Nanobody mutations against a dinitrogenase iron-molybdenum cofactor biosynthesis domain

The target is a dinitrogenase iron-molybdenum cofactor biosynthesis domain-containing protein from Campylobacterota: MVVVIPVNNDNLEEAKITSFNDANFFLFLTLSTGAKIENYKFKKSFQDEMFDYIVVNNKNEELDEVFELGARALLARKNMYVEDIVEAIMFSELDEII

The starting binder is a nanobody (VHH) of 121 residues: QVQLQESGGGLVQPGGSLRLSCAASGRIPFIRSMSWFRQAPGKEREFVAVARVLLNLTFYADSVQGRFTVSRDDAKNTVYLQMNSLKPEDTAVYYCAIKVRISRGESKDYWGQGTQVTVSS

Structure prediction before any mutation:
């Protein structure tokens, strides 16, 4: 499962979720069945690569392009660390935006 | 409840090696991290190393970087600290700690009783 997170920096330990406009990077996480990180990379955009979910920090994010790419969206809280988002995904604590 | 049991401490010469083990037992919630701390006489307890389970990353205090290695055996709920190139300043009681998830946004720390490491000629 590939999950994308817009983030403020390229340090996996310290990175926090942002809006699309405030993102310095888009973090691509490859997650195992148990939601453990198998692989990760930081990119400048999300539009030119396949993924299953994107995580957003507010309901008003523009998701048309995400849905056109065939991906789904999950809602996190503002300023969550990547580790906390991965944990929330593992325990199904993030609501889907349809 | 979680119980932690450290082992592998002892007396070793400078330049020597030791491997510490810490086994978690009981009803163990999801483990977020497994850590080593140490406390020398008359000093505050200090961080040594951590394994972050979800991130699959490890971090070390500057004073041990390159000499100590933390590893996990998830099947045994066990964390290890391989200590190489030991120095007299590494002499301390070494504590194992784990952070477990209790519920959404809530975690709890569990601590072992400590194991003595003495580096002396």

Residues are numbered sequentially along each chain, not by an antibody scheme. All structures and outcomes here come from computation, and none is measured in an experiment.

The site on the target combines the helical residues V82, E83, D84, V86, E87, M90 and F91 with the loop residues L12, E13, I37 and E93, so it mixes acidic and hydrophobic side chains. The starting binder meets it with F30 and R32 in CDR1, with R52, L54, L55, L57 and F59 in CDR2, and with R101 and R104 in CDR3. Each candidate is made from the template, meaning the best design so far, and is compared with it.

1. Problem: True or false: the R104N candidate is predicted to outperform the template in binding the target. Solution: False, it is predicted to underperform. In CDR3, R104 lies against the target's E93 and forms a salt bridge with it. The shorter, neutral asparagine leaves E93 altogether and hydrogen bonds to the target's R77. The binder's R32 also loses its salt bridges to the target's E83 and D84, so the cost may come partly from a disturbance elsewhere in the interface. The template stays.

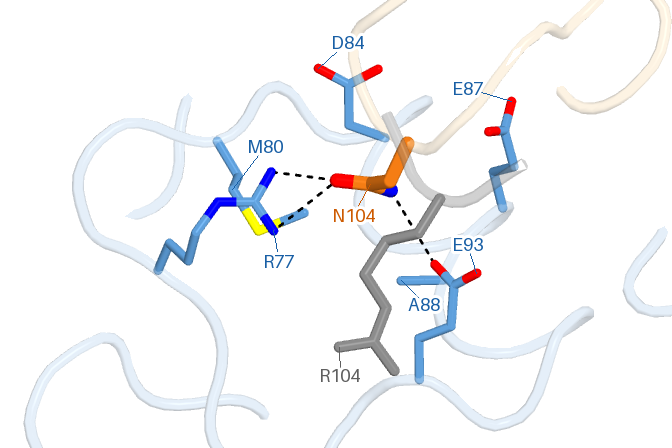
R104N is shown near the target's R77, E87 and E93, with the old side chain gray, the new one orange and target residues blue. These views use one predicted model apiece and draw its polar contacts as dashes; some don't hold up in repeat predictions, and the text doesn't count them.

2. Problem: If R52P+R101V goes into the binder, is the predicted complex more or less stable? Solution: Much less stable. R52 in CDR2 forms salt bridges with the target's E13 and E83, while R101 in CDR3 pairs with the target's E87 and E93 and rests on F91. The candidate has no reliable modelled pose. Removing positive charge from both sides of an acidic site is a plausible cause, and proline may also distort CDR2, but the two mutations cannot be judged separately. Neither is kept.

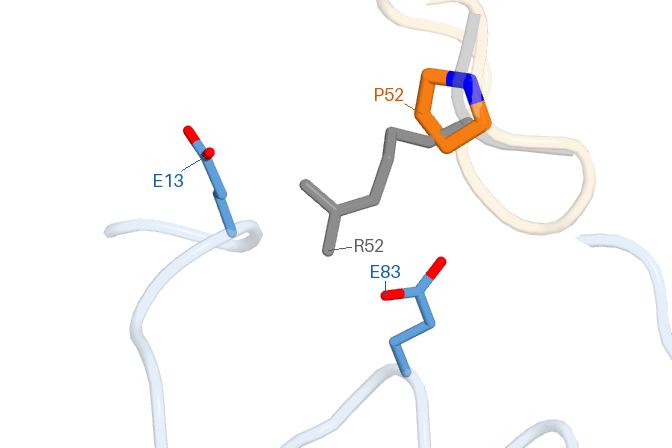
R52P is shown by the target's E13 and E83, with the candidate laid onto the template's pose.

3. Problem: Determine whether predicted binding rises after L54I. Solution: Yes, it rises. L54 in CDR2 sits against the target's helix at E83, V86 and E87, and isoleucine touches the same residues, so the contacts alone do not explain the gain. Isoleucine is just as hydrophobic but branches closer to the backbone, which may fit better against V86 and the carbon stems of the glutamates. L54I becomes part of the template.

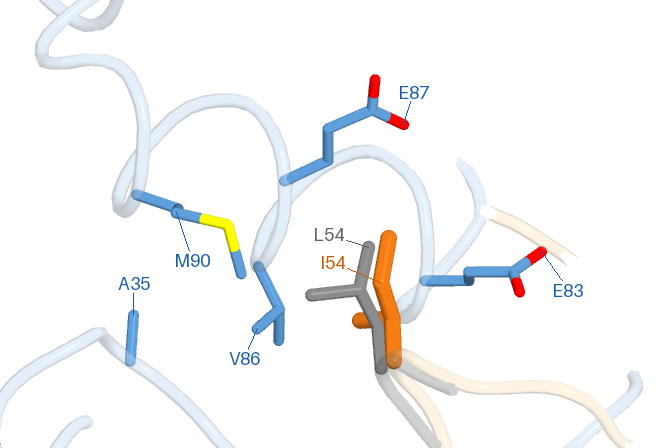
L54I is shown against the target's E83, V86 and E87.

4. Problem: True or false: F30M+I54H is expected to bind the target better than the template does. Solution: False, it is expected to do far worse. F30 in CDR1 covers the target's M90 and F91, and I54 lies on the target's E83, V86 and E87. With a flexible methionine and a polar histidine in their places, the binder cannot be positioned with confidence. Weakening neighboring hydrophobic contacts together may be the reason, though either mutation could dominate. The template is unchanged.

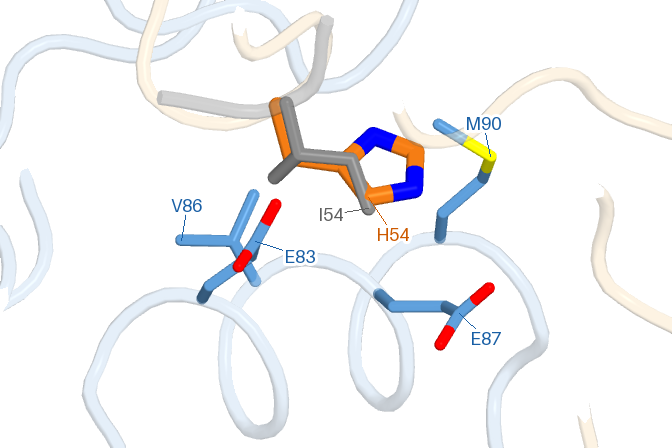
I54H is shown with the target's E83, V86, E87 and M90.

5. Problem: With R32D in the binder, is the modelled complex more or less stable? Solution: Less stable. R32 in CDR1 forms salt bridges with the target's E83, D84 and E87. Aspartate gives these up and puts a negative charge beside E87. Elsewhere, the binder's I54 gains contact with the target's M90, and the binder's R104 comes near the target's like-charged R77. The reversal of charge in front of an acidic cluster is the likeliest cause, and R32 is retained.

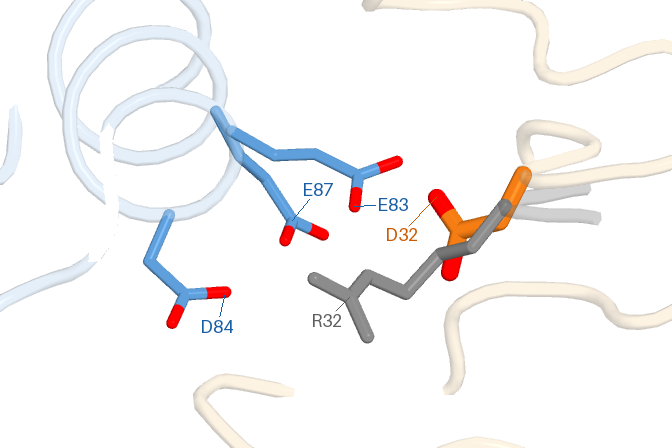
R32D is shown facing the target's E83, D84 and E87.

6. Problem: Determine whether computed binding rises after L57V. Solution: No, it stays about flat. L57 in CDR2 rests on the target's L12, which the shorter valine only grazes. Since loosening this hydrophobic contact costs so little, it probably contributes only modestly. The template keeps leucine.

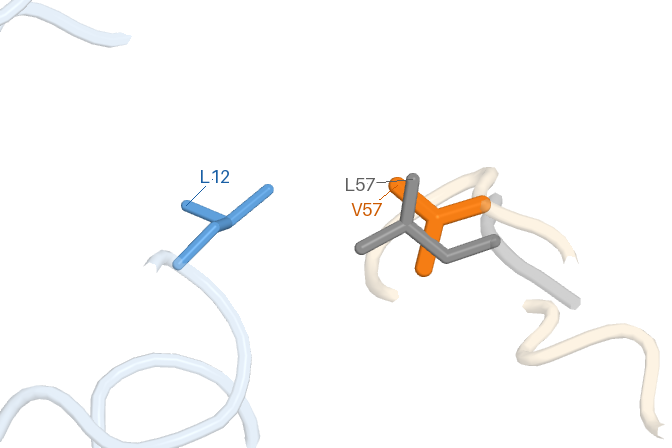
L57V is shown beside the target's L12.

7. Problem: True or false: the L55A+L57P candidate is predicted to outperform the template. Solution: False, it is predicted to fall far behind. In the template's CDR2, L55 nestles against the target's L12, E13 and E83, with L57 also on L12. No dependable pose emerges for the candidate. Alanine removes most of the side chain at 55, and proline restricts the backbone at 57. The tolerance of valine at 57 does not clear proline, so the loss may stem from either mutation. Both are dropped.

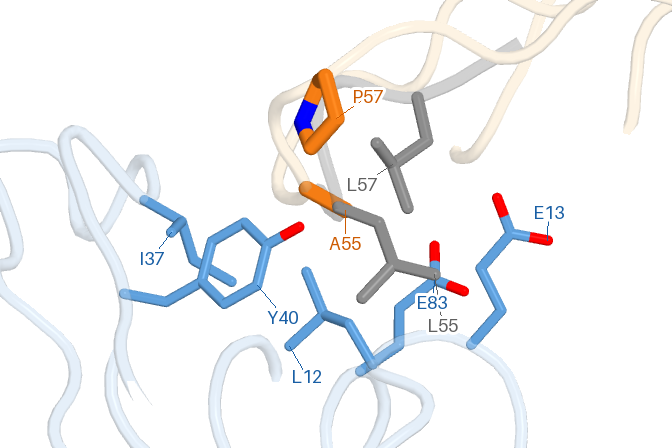
L55A+L57P is shown with the target's L12, E13, I37 and E83.

8. Problem: If F30W goes into the binder, is the complex expected to be more or less stable? Solution: About equally stable. Tryptophan lies on the target's M90 and F91, just as phenylalanine does. This hydrophobic patch seems to have room for a larger aromatic ring without rewarding the extra size. F30 stays in the template.

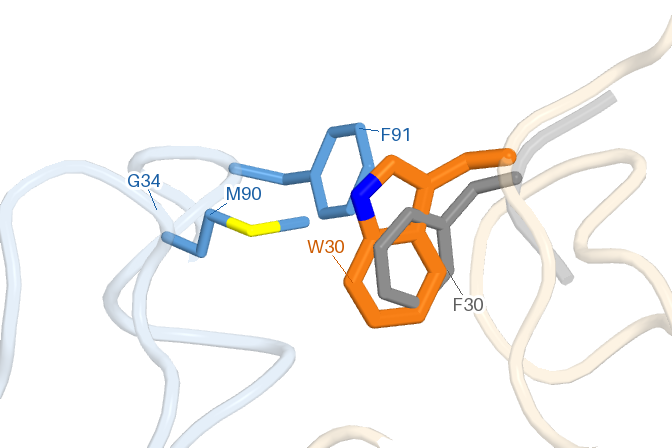
F30W is shown against the target's M90 and F91.

9. Problem: Determine whether predicted binding rises after F59W. Solution: No, it is essentially unchanged. F59 in CDR2 leans on the target's E13, whereas tryptophan makes no lasting contact with the target. This suggests that the ring's contact with E13 is peripheral and adds little. The mutation is not carried forward.

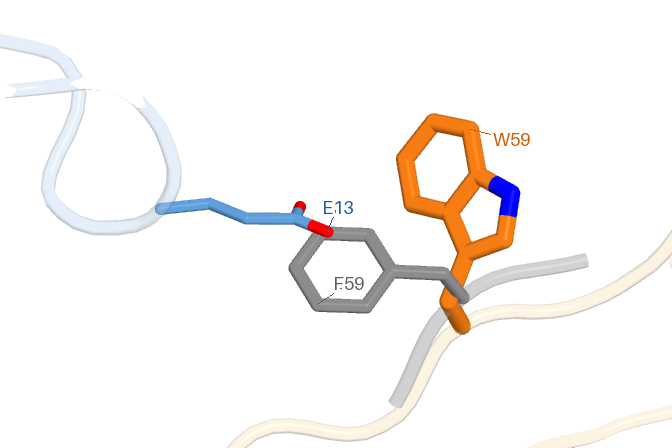
F59W is shown near the target's E13.

10. Problem: True or false: L55R+F59W is predicted to bind better than the template. Solution: False, it is predicted to be far worse. The template's L55 touches the target's L12, E13 and E83, and its F59 touches E13, but the candidate yields no trustworthy pose. Because F59W alone is neutral on this same template, the evidence points to L55R. Despite the nearby glutamates, this spot appears to suit a compact hydrophobic side chain better than a long, charged one. The template stands.

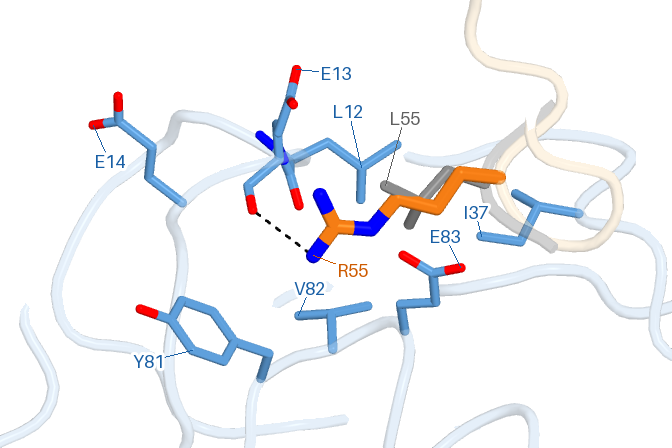
L55R is shown among the target's L12, E13, I37, V82 and E83.

11. Problem: With L57M in the binder, is the computed complex more or less stable? Solution: About equally stable. Methionine preserves the contact that leucine makes with the target's L12. Together with the valine result, this suggests that position 57 accepts hydrophobic side chains of several shapes. L57 remains.

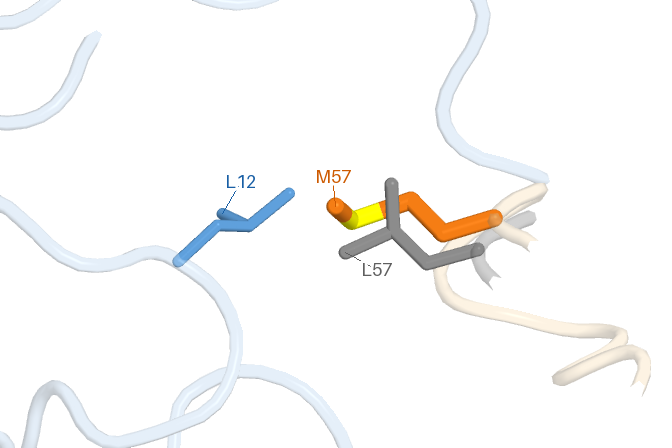
L57M is shown next to the target's L12.

12. Problem: Determine whether modelled binding rises after R104P. Solution: No, it stays about level. Proline cannot form arginine's salt bridge with the target's E93, but it still lies against that residue, and the binder's R101 gains close contact with the target's E87. The charge at 104 therefore looks dispensable. Asparagine may fare worse in candidate 1 because it leaves E93 entirely and unsettles the binder's R32. The template keeps R104.

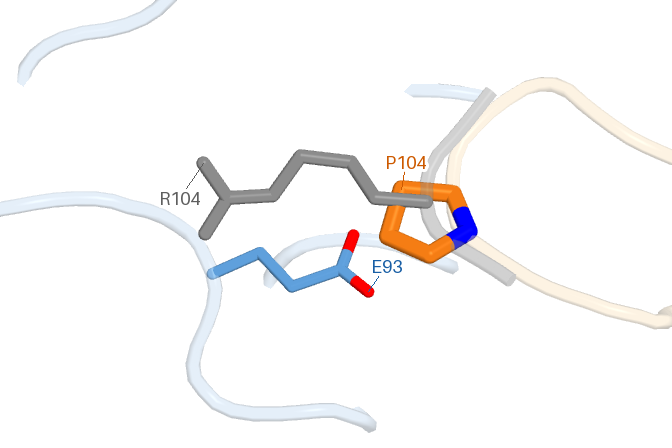
R104P is shown beside the target's E93.

13. Problem: True or false: the R52K+R101K candidate is expected to outperform the template. Solution: True, it is expected to outperform it. K52 keeps the salt bridges to the target's E13 and E83. K101 keeps those to the target's E87 and E93, still rests on F91, and now also lies against E87. The binder's R104 loses its salt bridge to the target's E93. Lysine preserves the positive charge with a slimmer tip that may settle more easily among the glutamates, but neither mutation can claim the gain alone. Both enter the template.

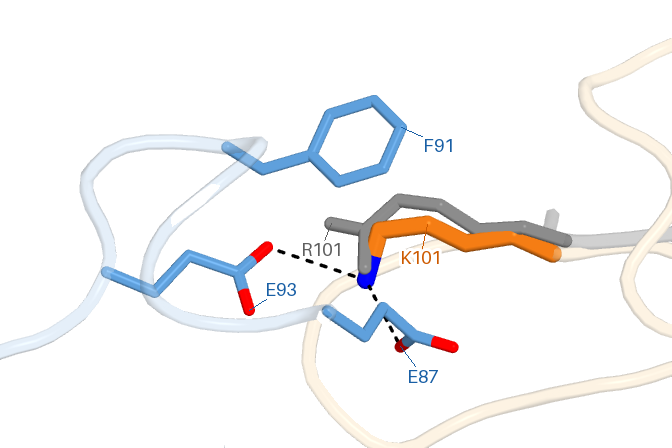
R101K is shown with the target's E87, F91 and E93.

14. Problem: If S107H goes into the binder, is the predicted complex more or less stable? Solution: More stable. S107 in CDR3 has no consistent contact with the target. The larger histidine reaches the target's E87, lying against it and forming a hydrogen bond. Meanwhile the binder's R32 shifts its close packing from the target's E87 to E83. A polar ring able to donate a hydrogen bond suits a glutamate, and this added contact probably explains the gain. S107H joins the template.

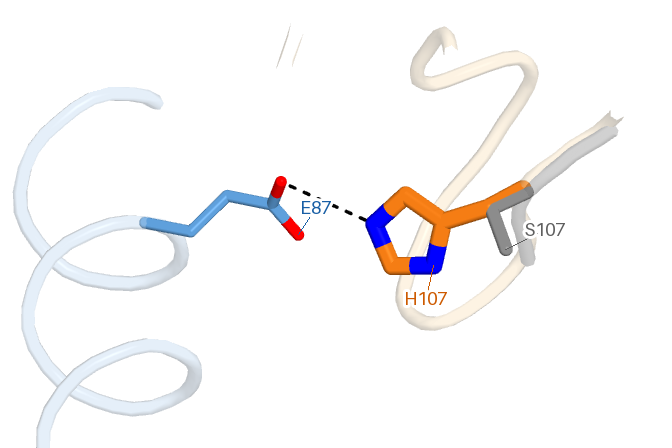
S107H is shown next to the target's E87.

15. Problem: Determine whether predicted binding rises after D109L. Solution: No, it stays about flat. Neither aspartate nor leucine at this CDR3 position makes steady contact with the target. Removing a negative charge might seem useful against an acidic site, but this one is apparently too distant to matter. D109 is left in place.

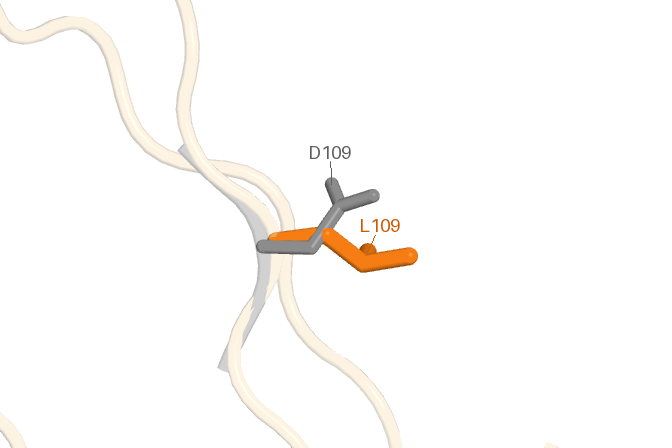
D109L is shown with no target residue close enough to be drawn.

16. Problem: True or false: K101R+R104K is computed to bind better than the template. Solution: False, the two are predicted to tie. R101 reproduces lysine's packing on the target's E87 and F91 and its salt bridges to E87 and E93, and K104 touches E93 as arginine does. The binder's I54 gains a backbone-to-backbone hydrogen bond with the target's I37, while the binder's framework residue R72 approaches the target's like-charged K36. These changes may offset each other, and either basic residue seems workable at 101. The template does not change.

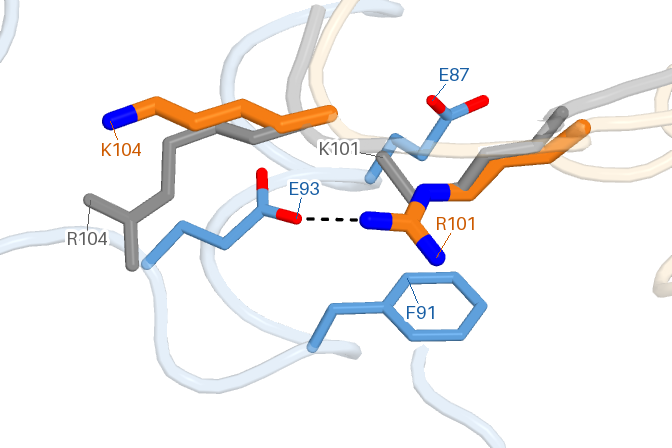
K101R+R104K is shown with the target's E87, F91 and E93.

17. Problem: With F30L+K101Y in the binder, is the modelled complex more or less stable? Solution: Less stable. L30 still touches the target's M90 and F91. Y101 still rests on the target's E87 and F91, but offers only a hydrogen bond to E93 in place of lysine's salt bridges to E87 and E93. Again the binder's I54 gains a backbone hydrogen bond to the target's I37, and the binder's R72 nears the target's K36. The lost charge is a plausible cause, though losing the aromatic ring at 30 may contribute. Neither mutation is kept.

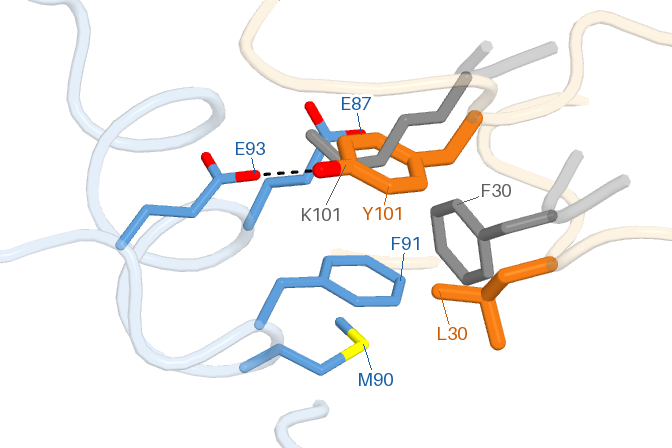
F30L+K101Y is shown with the target's E87, M90, F91 and E93.

18. Problem: Determine whether expected binding rises after L55I+H107P. Solution: No, it falls sharply. I55 touches the target's L12, E13 and E83, as leucine does. P107 gives up histidine's hydrogen bond and packing with the target's E87, and the binder's R32 shifts its packing from the target's E83 back to E87. The lost histidine contact probably accounts for some of the drop. Proline may also reshape CDR3, and isoleucine may fit less well than its contacts imply. The template is retained.

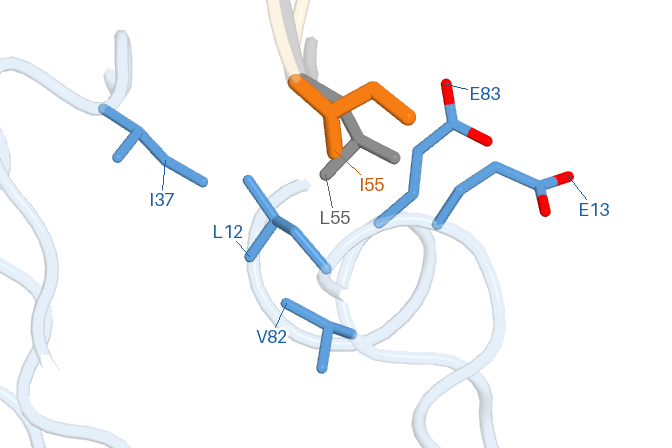
L55I is shown among the target's L12, E13, I37, V82 and E83.

19. Problem: True or false: the L55N+F59Y candidate is predicted to outperform the template. Solution: False, it is predicted to underperform by a wide margin. The template's L55 lies on the target's L12, E13 and E83, and its F59 on E13, whereas the candidate has no convincing pose. Position 59 tolerates tryptophan, so the polar asparagine at 55 is the likelier cause, although tyrosine is not tested alone. Both mutations are discarded.

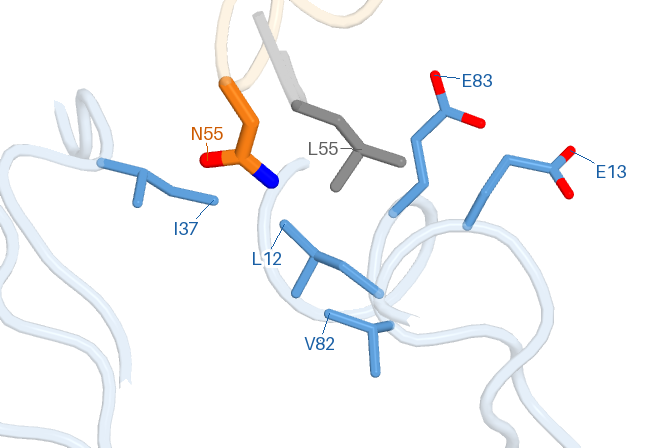
L55N is shown by the target's L12, E13, I37, V82 and E83, with the candidate laid onto the template's pose.

The best design overall is candidate 14, which carries R52K+L54I+R101K+S107H. Its modelled interface is confident, and it is predicted to bind far better than the starting nanobody.

Its sequence is: QVQLQESGGGLVQPGGSLRLSCAASGRIPFIRSMSWFRQAPGKEREFVAVAKVILNLTFYADSVQGRFTVSRDDAKNTVYLQMNSLKPEDTAVYYCAIKVKISRGEHKDYWGQGTQVTVSS

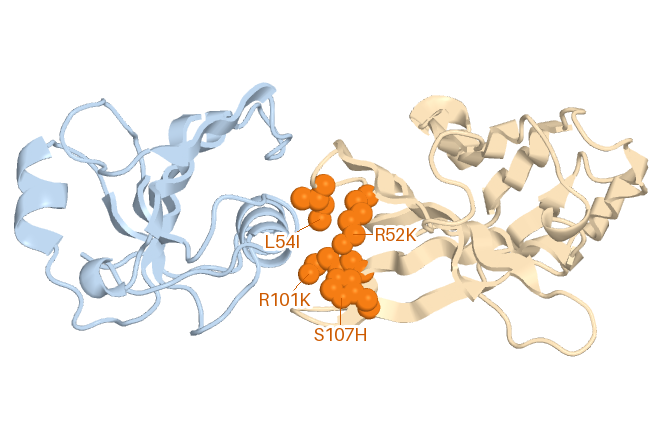
The whole final complex is shown with the target pale blue, the binder pale orange and the side chains that differ from the start as orange spheres.

Against this target, the predictions favor a binder that surrounds the acidic helix with positive charge while covering the hydrophobic residues beside it. The binder's R32 faces the target's E83, D84 and E87, its K52 pairs with E13 and E83, and its K101 pairs with E87 and E93. Lysines at 52 and 101 are favored as a pair, although arginine also appears workable at 101. Histidine at 107 adds a hydrogen bond to the target's E87.

For hydrophobic contact, the predictions favor isoleucine at binder position 54 against the target's V86, leucine at 55 beside the target's L12, and an aromatic ring at 30 over the target's M90 and F91. Every candidate that replaces L55 fares far worse, though each also carries a second mutation. Binder positions 57, 59 and 109 are more forgiving, and 104 can lose its charge when it stays in touch with the target's E93.

The predictions argue against an acidic residue at binder position 32, asparagine at 104, and a charged or polar residue at 55. They also disfavor the combinations that remove the positive charge at 52 or 101, put histidine at 54, or place proline at 52, 57 or 107.